# Reading a minibinder interface, mutant by mutant

The starting design is a 68-residue helical minibinder that sits against a TTF-type domain-containing protein from flowering plants (Mesangiospermae).

Target sequence: MVDILLQKGPKRDKSIRHGPRDKISRRFSATAYSRVLPNGETCDREWLVYSKDLDKIFCFCCKLLRKGLVRGSLANEGFSDWIHLSGRLQQHETSREHVTNMSTWYDLRTRLKNNQTIDKVAQ

Starting binder: PSPEEIRELVREGLEAIHIIFFGGPAPESEMIREFRENLPVYAALLRVFLRRQGVSEEIIERIIRELQ

In silico complex, binder last:
Amino acid sequence: MVDILLQKGPKRDKSIRHGPRDKISRRFSATAYSRVLPNGETCDREWLVYSKDLDKIFCFCCKLLRKGLVRGSLANEGFSDWIHLSGRLQQHETSREHVTNMSTWYDLRTRLKNNQTIDKVAQ
Amino acid sequence: PSPEEIRELVREGLEAIHIIFFGGPAPESEMIREFRENLPVYAALLRVFLRRQGVSEEIIERIIRELQ
């Protein structure tokens, strides 16, 4: 049951190529979902979610799995400072909180797919 | 956490799940409706959120029952 939402994953409509422009003519672009590696290959930023309704991005791992009060808009109200997007993404990807939350999410997803853990732990 | 802090954490958890999986925030009544219509998945995610905020398992289970 939980596996169905986990298989669908966060709401990521990549057909949305751009968000609305802000006051300095900057915007969300779907290219943010991809990180270009040093060898020229790309990988998906699996953690990134864009909300069209809010015109903001989030790290869903950090928003869902944060422990208590944490700093940073990606885990809280959402990020929309598009001119600084590239730097913010790089900073977030290397932060200890993000790396830890990603690891926790992968462990959690694995356990939920095997139907082992959250429902049983909650008992 | 105080009863008021717990109520705010529940609202925050519902909003987080709604933003991530349903595209954005909604009025509280709609979020609770989606919770009920997507039980047990929505409940599992809310449990994880509340646990990581330090809410006790007893209080979490009471919250889940009350939202149903």

On the binder's first helix, Ala16, Ile19, Ile20 and Phe21 rest on a surface that includes the target's Leu5, Pro10, Leu54, Phe58, Phe60 and Lys63, while Glu12 forms a salt bridge with target Arg66. In the following loop, Gly23 makes a backbone hydrogen bond to target Ser51. The third helix sets Val41, Val48 and Phe49 against hydrophobic target side chains, and its Arg52 and Gln53 hydrogen-bond to the target's backbone between Leu65 and Gly68.

All structures here are computed, not measured, so read every effect on binding as a prediction. Each mutant is compared with the template, the best design up to that point.

## 1. What does p.Ile20His do to predicted binding?

Prediction: It leaves binding about the same, and the template stays.

The binder's Ile20, in helix 1, lies against target Pro10 and Phe60. Histidine keeps both, reaches target Trp105 and adds a backbone hydrogen bond with target Lys11. Nearby contacts reshuffle, and the bond from binder Gly23 to target Ser51 disappears, so gains and losses may cancel.

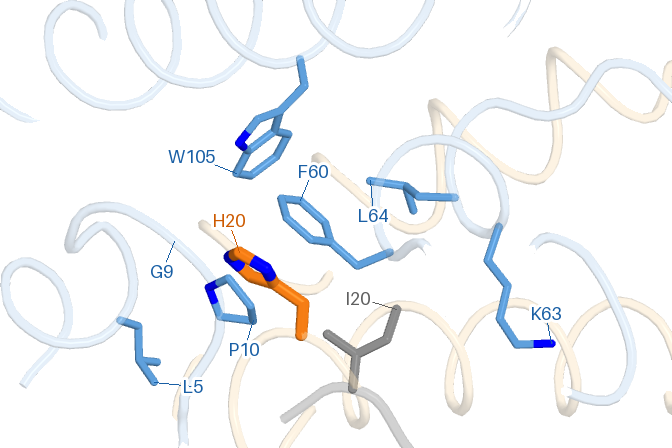
The p.Ile20His site near target Pro10, Phe60 and Trp105, with the old side chain gray, the new one orange and target residues blue. Here and below, any dashes link polar atoms that lie close in one sampled model; the description keeps to bonds found in a majority of the models.

## 2. Does the p.Gly23His mutant hold onto the target as well as the template?

Prediction: No, it is expected to hold on far less well, and is dropped.

Histidine preserves this loop position's backbone bond to target Ser51, adds one to the backbone of target Lys11 and touches target Arg12. Binder Ile19 and Phe21 lose target Leu54 and Pro10, but they also did in mutant 1. The loop may need a backbone shape that glycine adopts more easily.

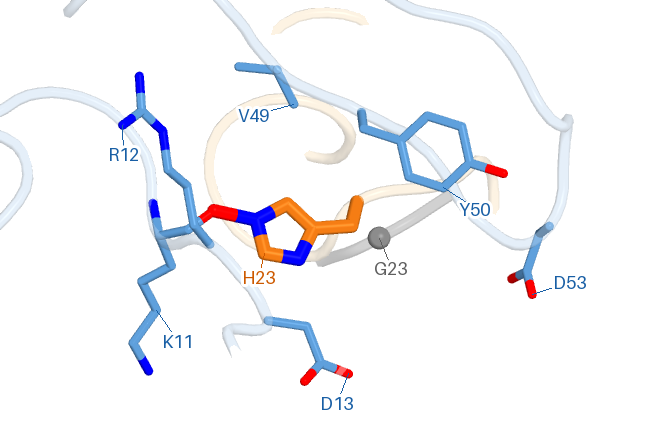
The p.Gly23His site beside target Lys11, Arg12 and Asp53.

## 3. Is the p.Leu45Gln mutant predicted to bind more strongly?

Prediction: No, it appears to bind far more weakly, so Leu45 stays.

This helix 3 leucine only grazes target Leu64. Glutamine lies against target Leu6 instead, and binder Phe49 loses target Arg66. A polar amide is probably costly to bury among leucines, even where the original contact looks light.

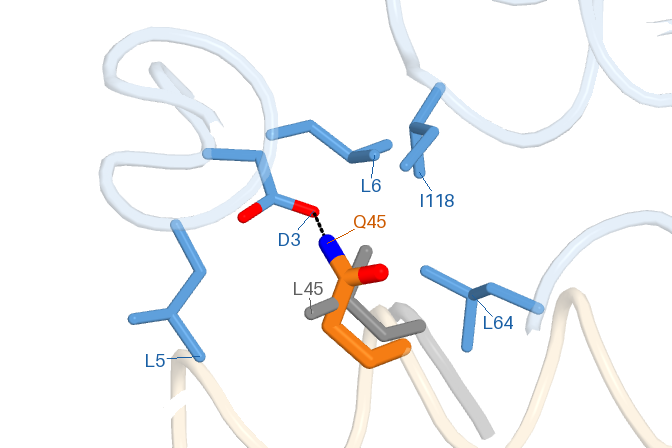
The p.Leu45Gln site among target Leu5, Leu6 and Leu64.

## 4. How does p.Phe22Arg affect predicted binding?

Prediction: It makes little difference and is not kept.

The binder's Phe22, at the end of helix 1, has no lasting contact with the target. Arginine just brushes target Lys11, while binder Val48 loses target Leu108. The aromatic ring appears dispensable, but a positive charge beside a lysine offers no obvious reward.

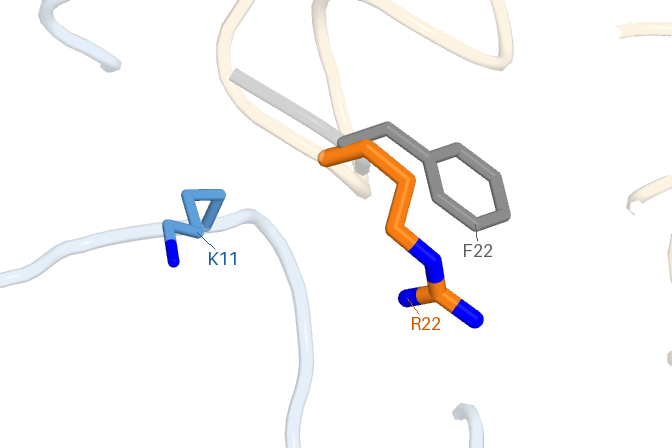
The p.Phe22Arg site next to target Lys11.

## 5. Does p.Leu39Pro keep the binder's grip on the target?

Prediction: Yes, the modeled grip is about equal, and the template is unchanged.

Neither residue engages the target from this spot at the start of helix 3, a part of a helix where proline often fits. Elsewhere, binder Glu15 gains a salt bridge with target Lys63, while contacts with target Pro10, Ser51 and Leu54 fall away.

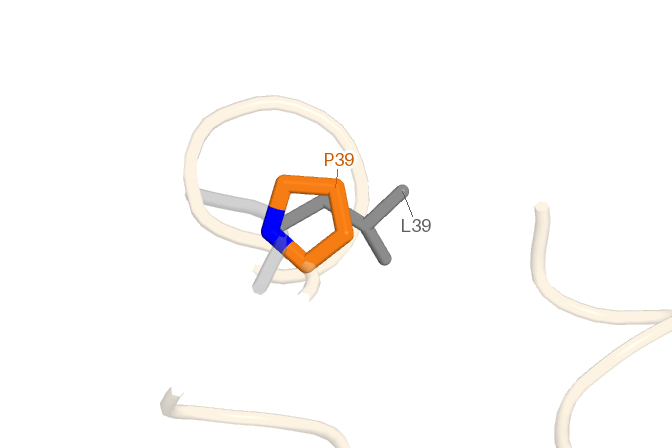
The p.Leu39Pro site, with no target residue close enough to be drawn.

## 6. Is stronger binding predicted for p.Phe22Leu?

Prediction: Yes, it appears to bind more strongly and becomes the template.

Where phenylalanine made no steady contact, leucine skims target Lys11, as arginine did. Binder Phe21 also loses target Leu5, so the contacts do not explain the gain. A smaller, uncharged side chain may simply suit the end of this helix.

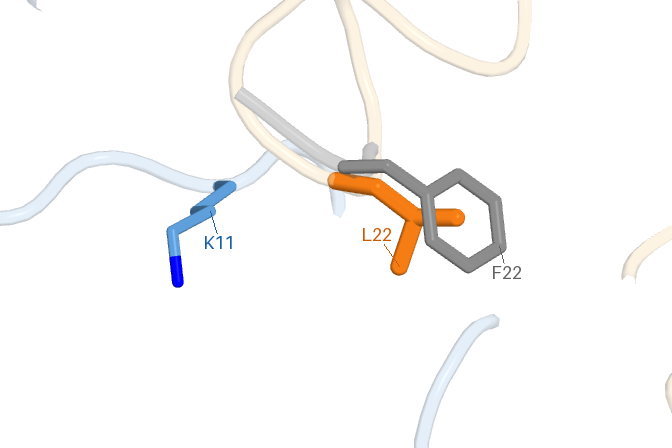
The p.Phe22Leu site next to target Lys11.

## 7. What does p.Gln53Arg do to predicted binding?

Prediction: It enhances binding, and joins Leu22 in the template.

At the end of helix 3, glutamine hydrogen-bonds to the backbone of target Arg66 and Gly68. Arginine bonds instead to the backbone of target Lys63 and Leu64, and lies along target Arg66. Its guanidinium group is a good donor to backbone carbonyls, which may outweigh both the neighboring positive charge and the loss of binder Glu12's salt bridge.

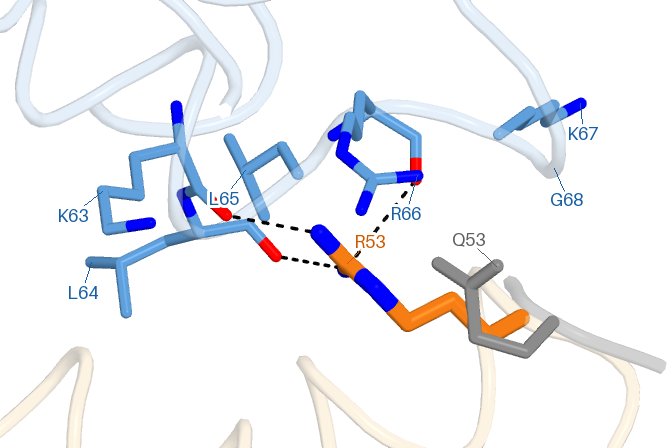
The p.Gln53Arg site along the target stretch from Lys63 to Gly68.

## 8. Does the p.Met31Ile/p.Glu37Ser/p.Arg53Gln mutant hold on as well as the template?

Prediction: No, its computed hold is much weaker, and it is set aside.

Binder positions 31 and 37, in helix 2, stay clear of the target before and after. Gln53 recovers its backbone bonds to target Arg66 and Gly68, and the Glu12 salt bridge returns. Undoing the previous gain probably contributes, though the helix 2 mutations could also disturb the binder's fold.

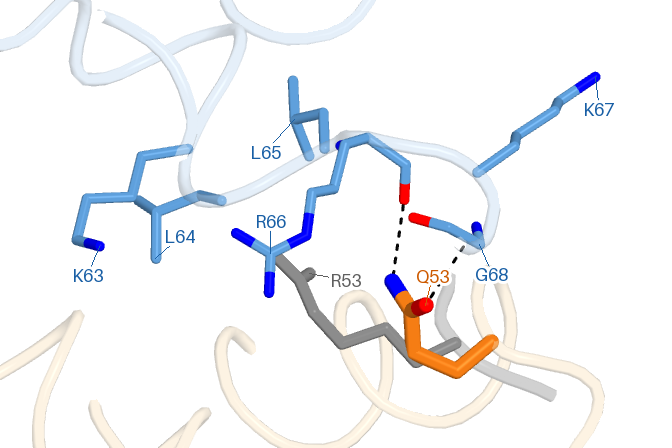
The p.Arg53Gln site beside target Lys63, Leu64, Arg66 and Gly68.

## 9. Is the p.Ile20Met/p.Pro25Glu/p.Val41Ile mutant predicted to bind more strongly?

Prediction: No, it appears far weaker, and none of these mutations is kept.

Met20 retains isoleucine's contacts with target Pro10, Phe60 and Leu64, and Ile41 presses more firmly than valine on target Val2 and Leu5. In the binder's loop, Glu25 gives up proline's contact with target Leu54. Losing that rigid, nonpolar ring is a plausible cause, but is not tested alone.

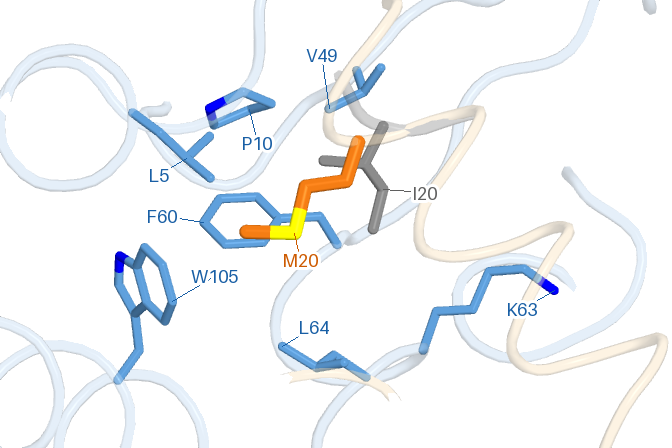
The p.Ile20Met site near target Pro10, Phe60 and Leu64.

## 10. How does p.Ala16Glu affect predicted binding?

Prediction: It impairs binding severely, so Ala16 stays.

This helix 1 alanine sits against target Lys63. Glutamate might seem a natural partner for lysine, yet the mutant yields no reliable bound arrangement, leaving no new contacts to read. The likely inference is that the spot is too tight for a larger, charged side chain.

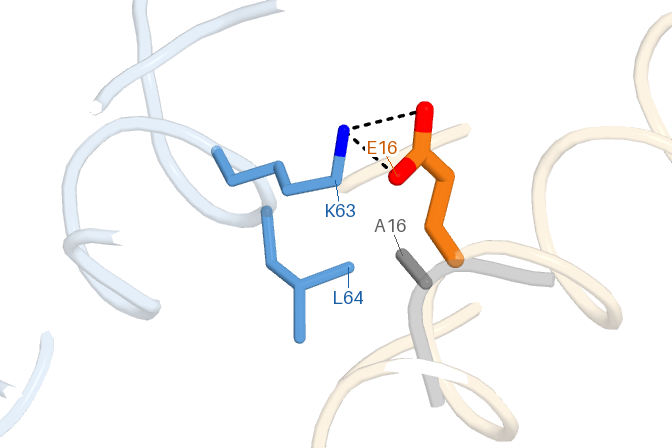
The p.Ala16Glu site facing target Lys63 and Leu64.

## 11. Does the binder hold on as well with p.Gly24Val?

Prediction: No, it is expected to hold on much less well, and the template stays.

The binder's loop residue Gly24 passes lightly over target Ser51 and Asp53. Valine sits against that aspartate, while binder Ile19 and Phe21 lose target Leu54 and Pro10. A branched side chain may strain the loop, and is a poor chemical match for a carboxylate.

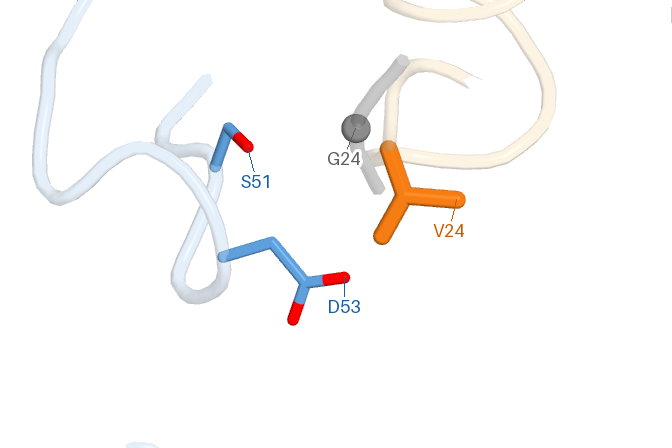
The p.Gly24Val site beside target Ser51 and Asp53.

## 12. Is p.Pro40Arg predicted to strengthen binding?

Prediction: No, it appears comparable, and the template keeps Pro40.

Near the start of helix 3, proline has no steady target partner. Arginine reaches across to hydrogen-bond with target Asn115 and the backbone of target Leu112. Such bonds at an interface's edge compete with water, which may be why they bring no clear gain.

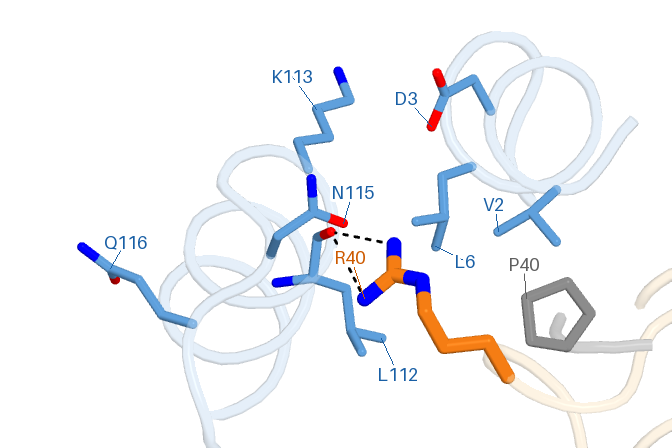
The p.Pro40Arg site near target Leu112 and Asn115.

## 13. What does p.Ile32Val/p.Tyr42Phe/p.Arg53Gln do to predicted binding?

Prediction: It impairs binding and is not carried forward.

Binder position 32, in helix 2, remains away from the target. In helix 3, Phe42 meets target Leu5, which tyrosine did not. Gln53 again swaps arginine's backbone bonds for its earlier ones, and binder Ile20 loses target Leu64. The result fits a preference for Arg53 without isolating it.

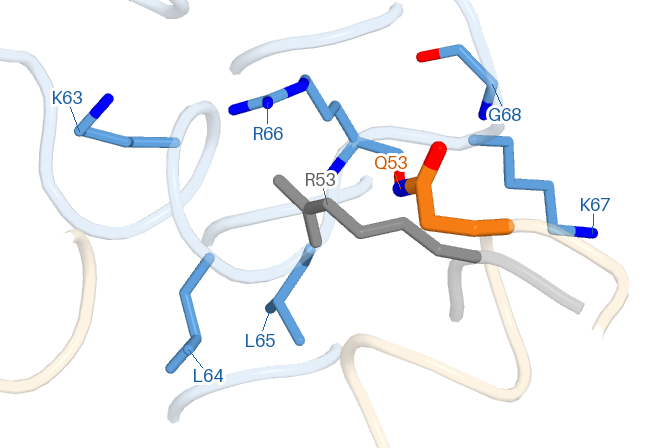
The p.Arg53Gln site along target Lys63, Leu64, Arg66 and Gly68.

## 14. Does the p.Ile20Tyr/p.Gly23Val/p.Gly24Leu mutant hold on as well as the template?

Prediction: No, the modeled hold is far weaker, and the mutant is dropped.

Tyr20 reaches further than isoleucine, hydrogen-bonding to the backbone of target Ile4 and Gly9. Val23 loses the bond to target Ser51, which Leu24 takes over while touching target Leu54. The binder shifts, pulling its Phe21 off target Gly9 and Pro10. Replacing either glycine alone was already costly, so the loop is a reasonable suspect.

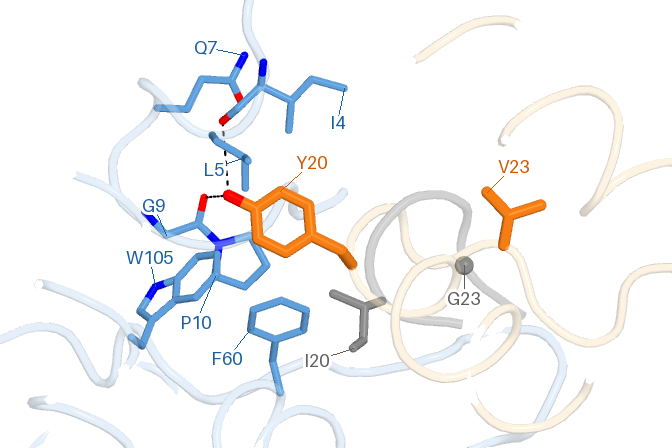
The p.Ile20Tyr and p.Gly23Val sites, with target Ile4, Gly9, Pro10, Phe60 and Trp105.

## 15. Is the p.Ile20Glu/p.Val48Leu/p.Arg53Asn mutant predicted to bind more strongly?

Prediction: No, it appears to bind far more weakly, and the template stands.

The model finds no dependable placement for this binder. In the template, Ile20 covers target Pro10, Phe60 and Leu64, Val48 meets target Leu65 and Leu108, and Arg53 bonds to the target's backbone. Burying a charge at position 20 looks unfavorable, but any of the three could contribute.

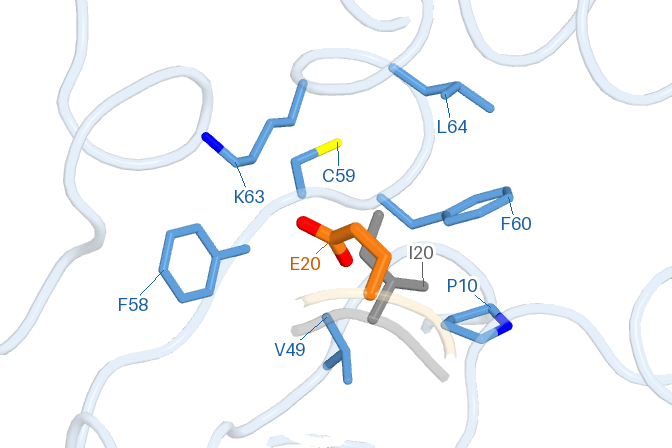
The p.Ile20Glu site near target Pro10, Phe60 and Leu64.

## 16. How does p.Glu12Asp/p.Phe49Leu/p.Arg52Tyr affect predicted binding?

Prediction: It weakens binding, so the template is unchanged.

Binder position 12 has no steady target contact with either acid. Leu49 only grazes target Leu64, where phenylalanine sat firmly. Tyr52 keeps target Leu65 and Lys67 and adds target Thr104, but loses arginine's bond to the Leu65 backbone. Either helix 3 loss could outweigh the removal of a positive charge near Lys67.

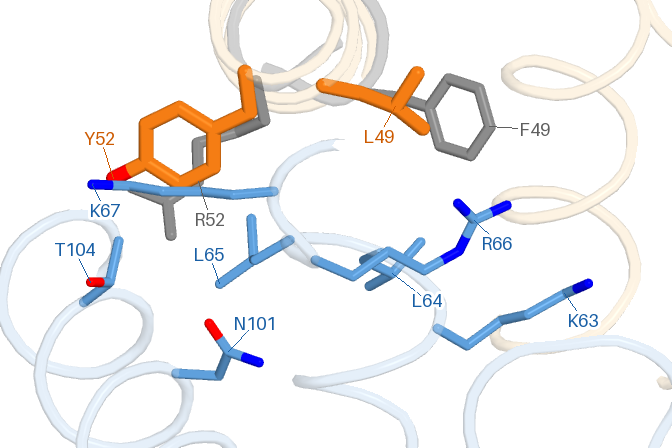
The p.Arg52Tyr and p.Phe49Leu sites near target Leu64, Leu65, Lys67 and Thr104.

## 17. Does p.Val41Thr preserve the binder's hold?

Prediction: Yes, it is expected to hold about as well, and Val41 stays.

In the template, this helix 3 valine brushes target Val2 and Leu5. Threonine, similar in shape, is just as lightly engaged with target Asp3 and Leu6. The position seems exposed enough to accept a hydroxyl group.

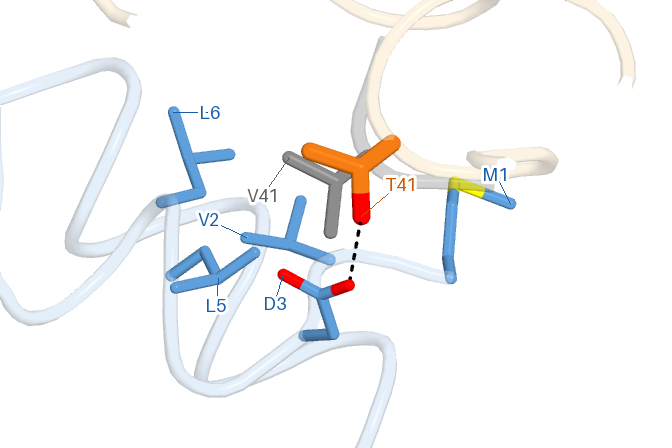
The p.Val41Thr site beside target Val2, Asp3, Leu5 and Leu6.

## 18. Is the p.Pro40Arg/p.Tyr42Phe/p.Glu57Asp mutant predicted to bind more strongly?

Prediction: Yes, it appears stronger, and all three mutations enter the template.

None of the replaced residues had steady target contacts. Arg40 now bonds to target Asn115 and the Leu112 backbone, Phe42 rests on target Leu5, and Asp57 in helix 4 stays clear. Binder Phe21 also gains target Trp105, and Arg52 bonds to the backbone of target Val121. Arg40 alone was neutral and Phe42 appeared in a weaker mutant, so no single mutation can take the credit.

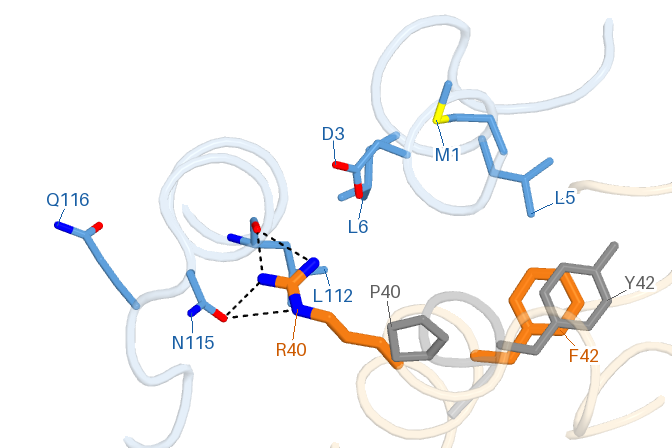
The p.Pro40Arg and p.Tyr42Phe sites near target Leu5, Leu112 and Asn115.

## 19. What does p.Arg51Met do to predicted binding?

Prediction: It leaves binding about the same and is not adopted.

The binder's Arg51, in helix 3, hydrogen-bonds to the backbone of target Asp119 and lies against target Ala122 and Gln123. Methionine keeps only Ala122. Neighboring Arg52 gains a bond to that alanine's backbone, which may compensate.

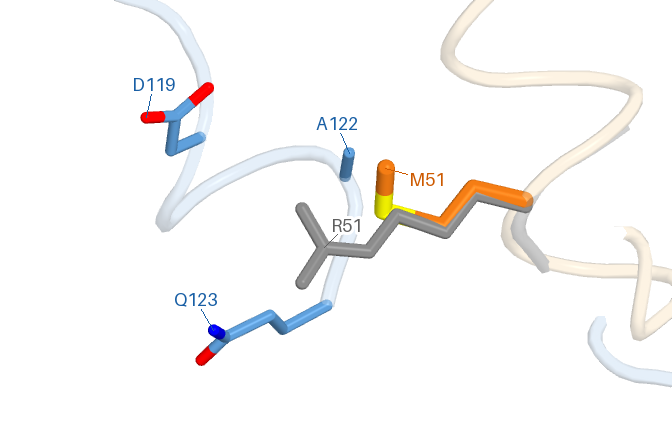
The p.Arg51Met site beside target Asp119, Ala122 and Gln123.

## The resulting design

The best design overall is mutant 18, which differs from the start by p.Phe22Leu/p.Pro40Arg/p.Tyr42Phe/p.Gln53Arg/p.Glu57Asp. It is predicted to bind far better than the starting design, with a confidently modeled interface.

Final binder: PSPEEIRELVREGLEAIHIIFLGGPAPESEMIREFRENLRVFAALLRVFLRRRGVSDEIIERIIRELQ

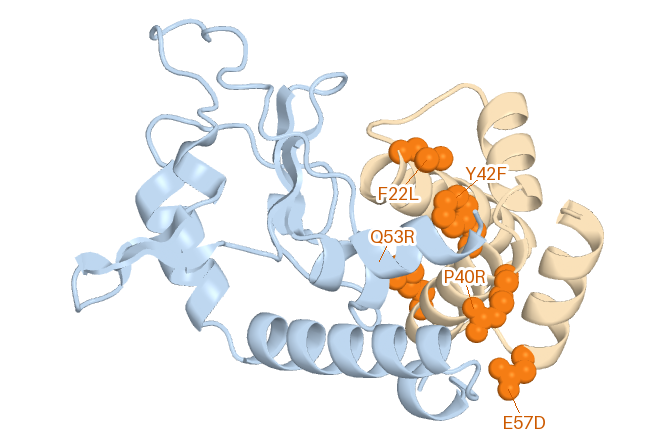
The whole final complex, with the target pale blue, the binder pale orange and side chains that differ from the start as orange spheres.

## What this target wants from a binder

The predictions favor a largely nonpolar face on binder helix 1: a small Ala16 against target Lys63, with Ile19, Ile20 and Phe21 covering target Pro10, Leu54, Phe58, Phe60 and Trp105. Position 20 also tolerates histidine, and leucine is the best residue tried at 22. In the loop, they favor glycines at 23 and 24 beside target Ser51, and perhaps Pro25 on target Leu54.

On helix 3, the favored binder residues are hydrophobic at 45, and probably at 48 and 49, facing the target's leucines. Arg53, and probably Arg52, suit the target's backbone from Lys63 to Leu65 despite the positive charges nearby. Arg40 and Phe42 extend the interface, though their predicted benefit appears only together and with Asp57. Positions 39, 41 and 51 accept the substitutions tried.

The predictions argue against glutamate at binder position 16, glutamine at 45 and bulky replacements for either loop glycine. Extra contacts alone are a poor guide, since several mutants gain them with no predicted improvement in binding.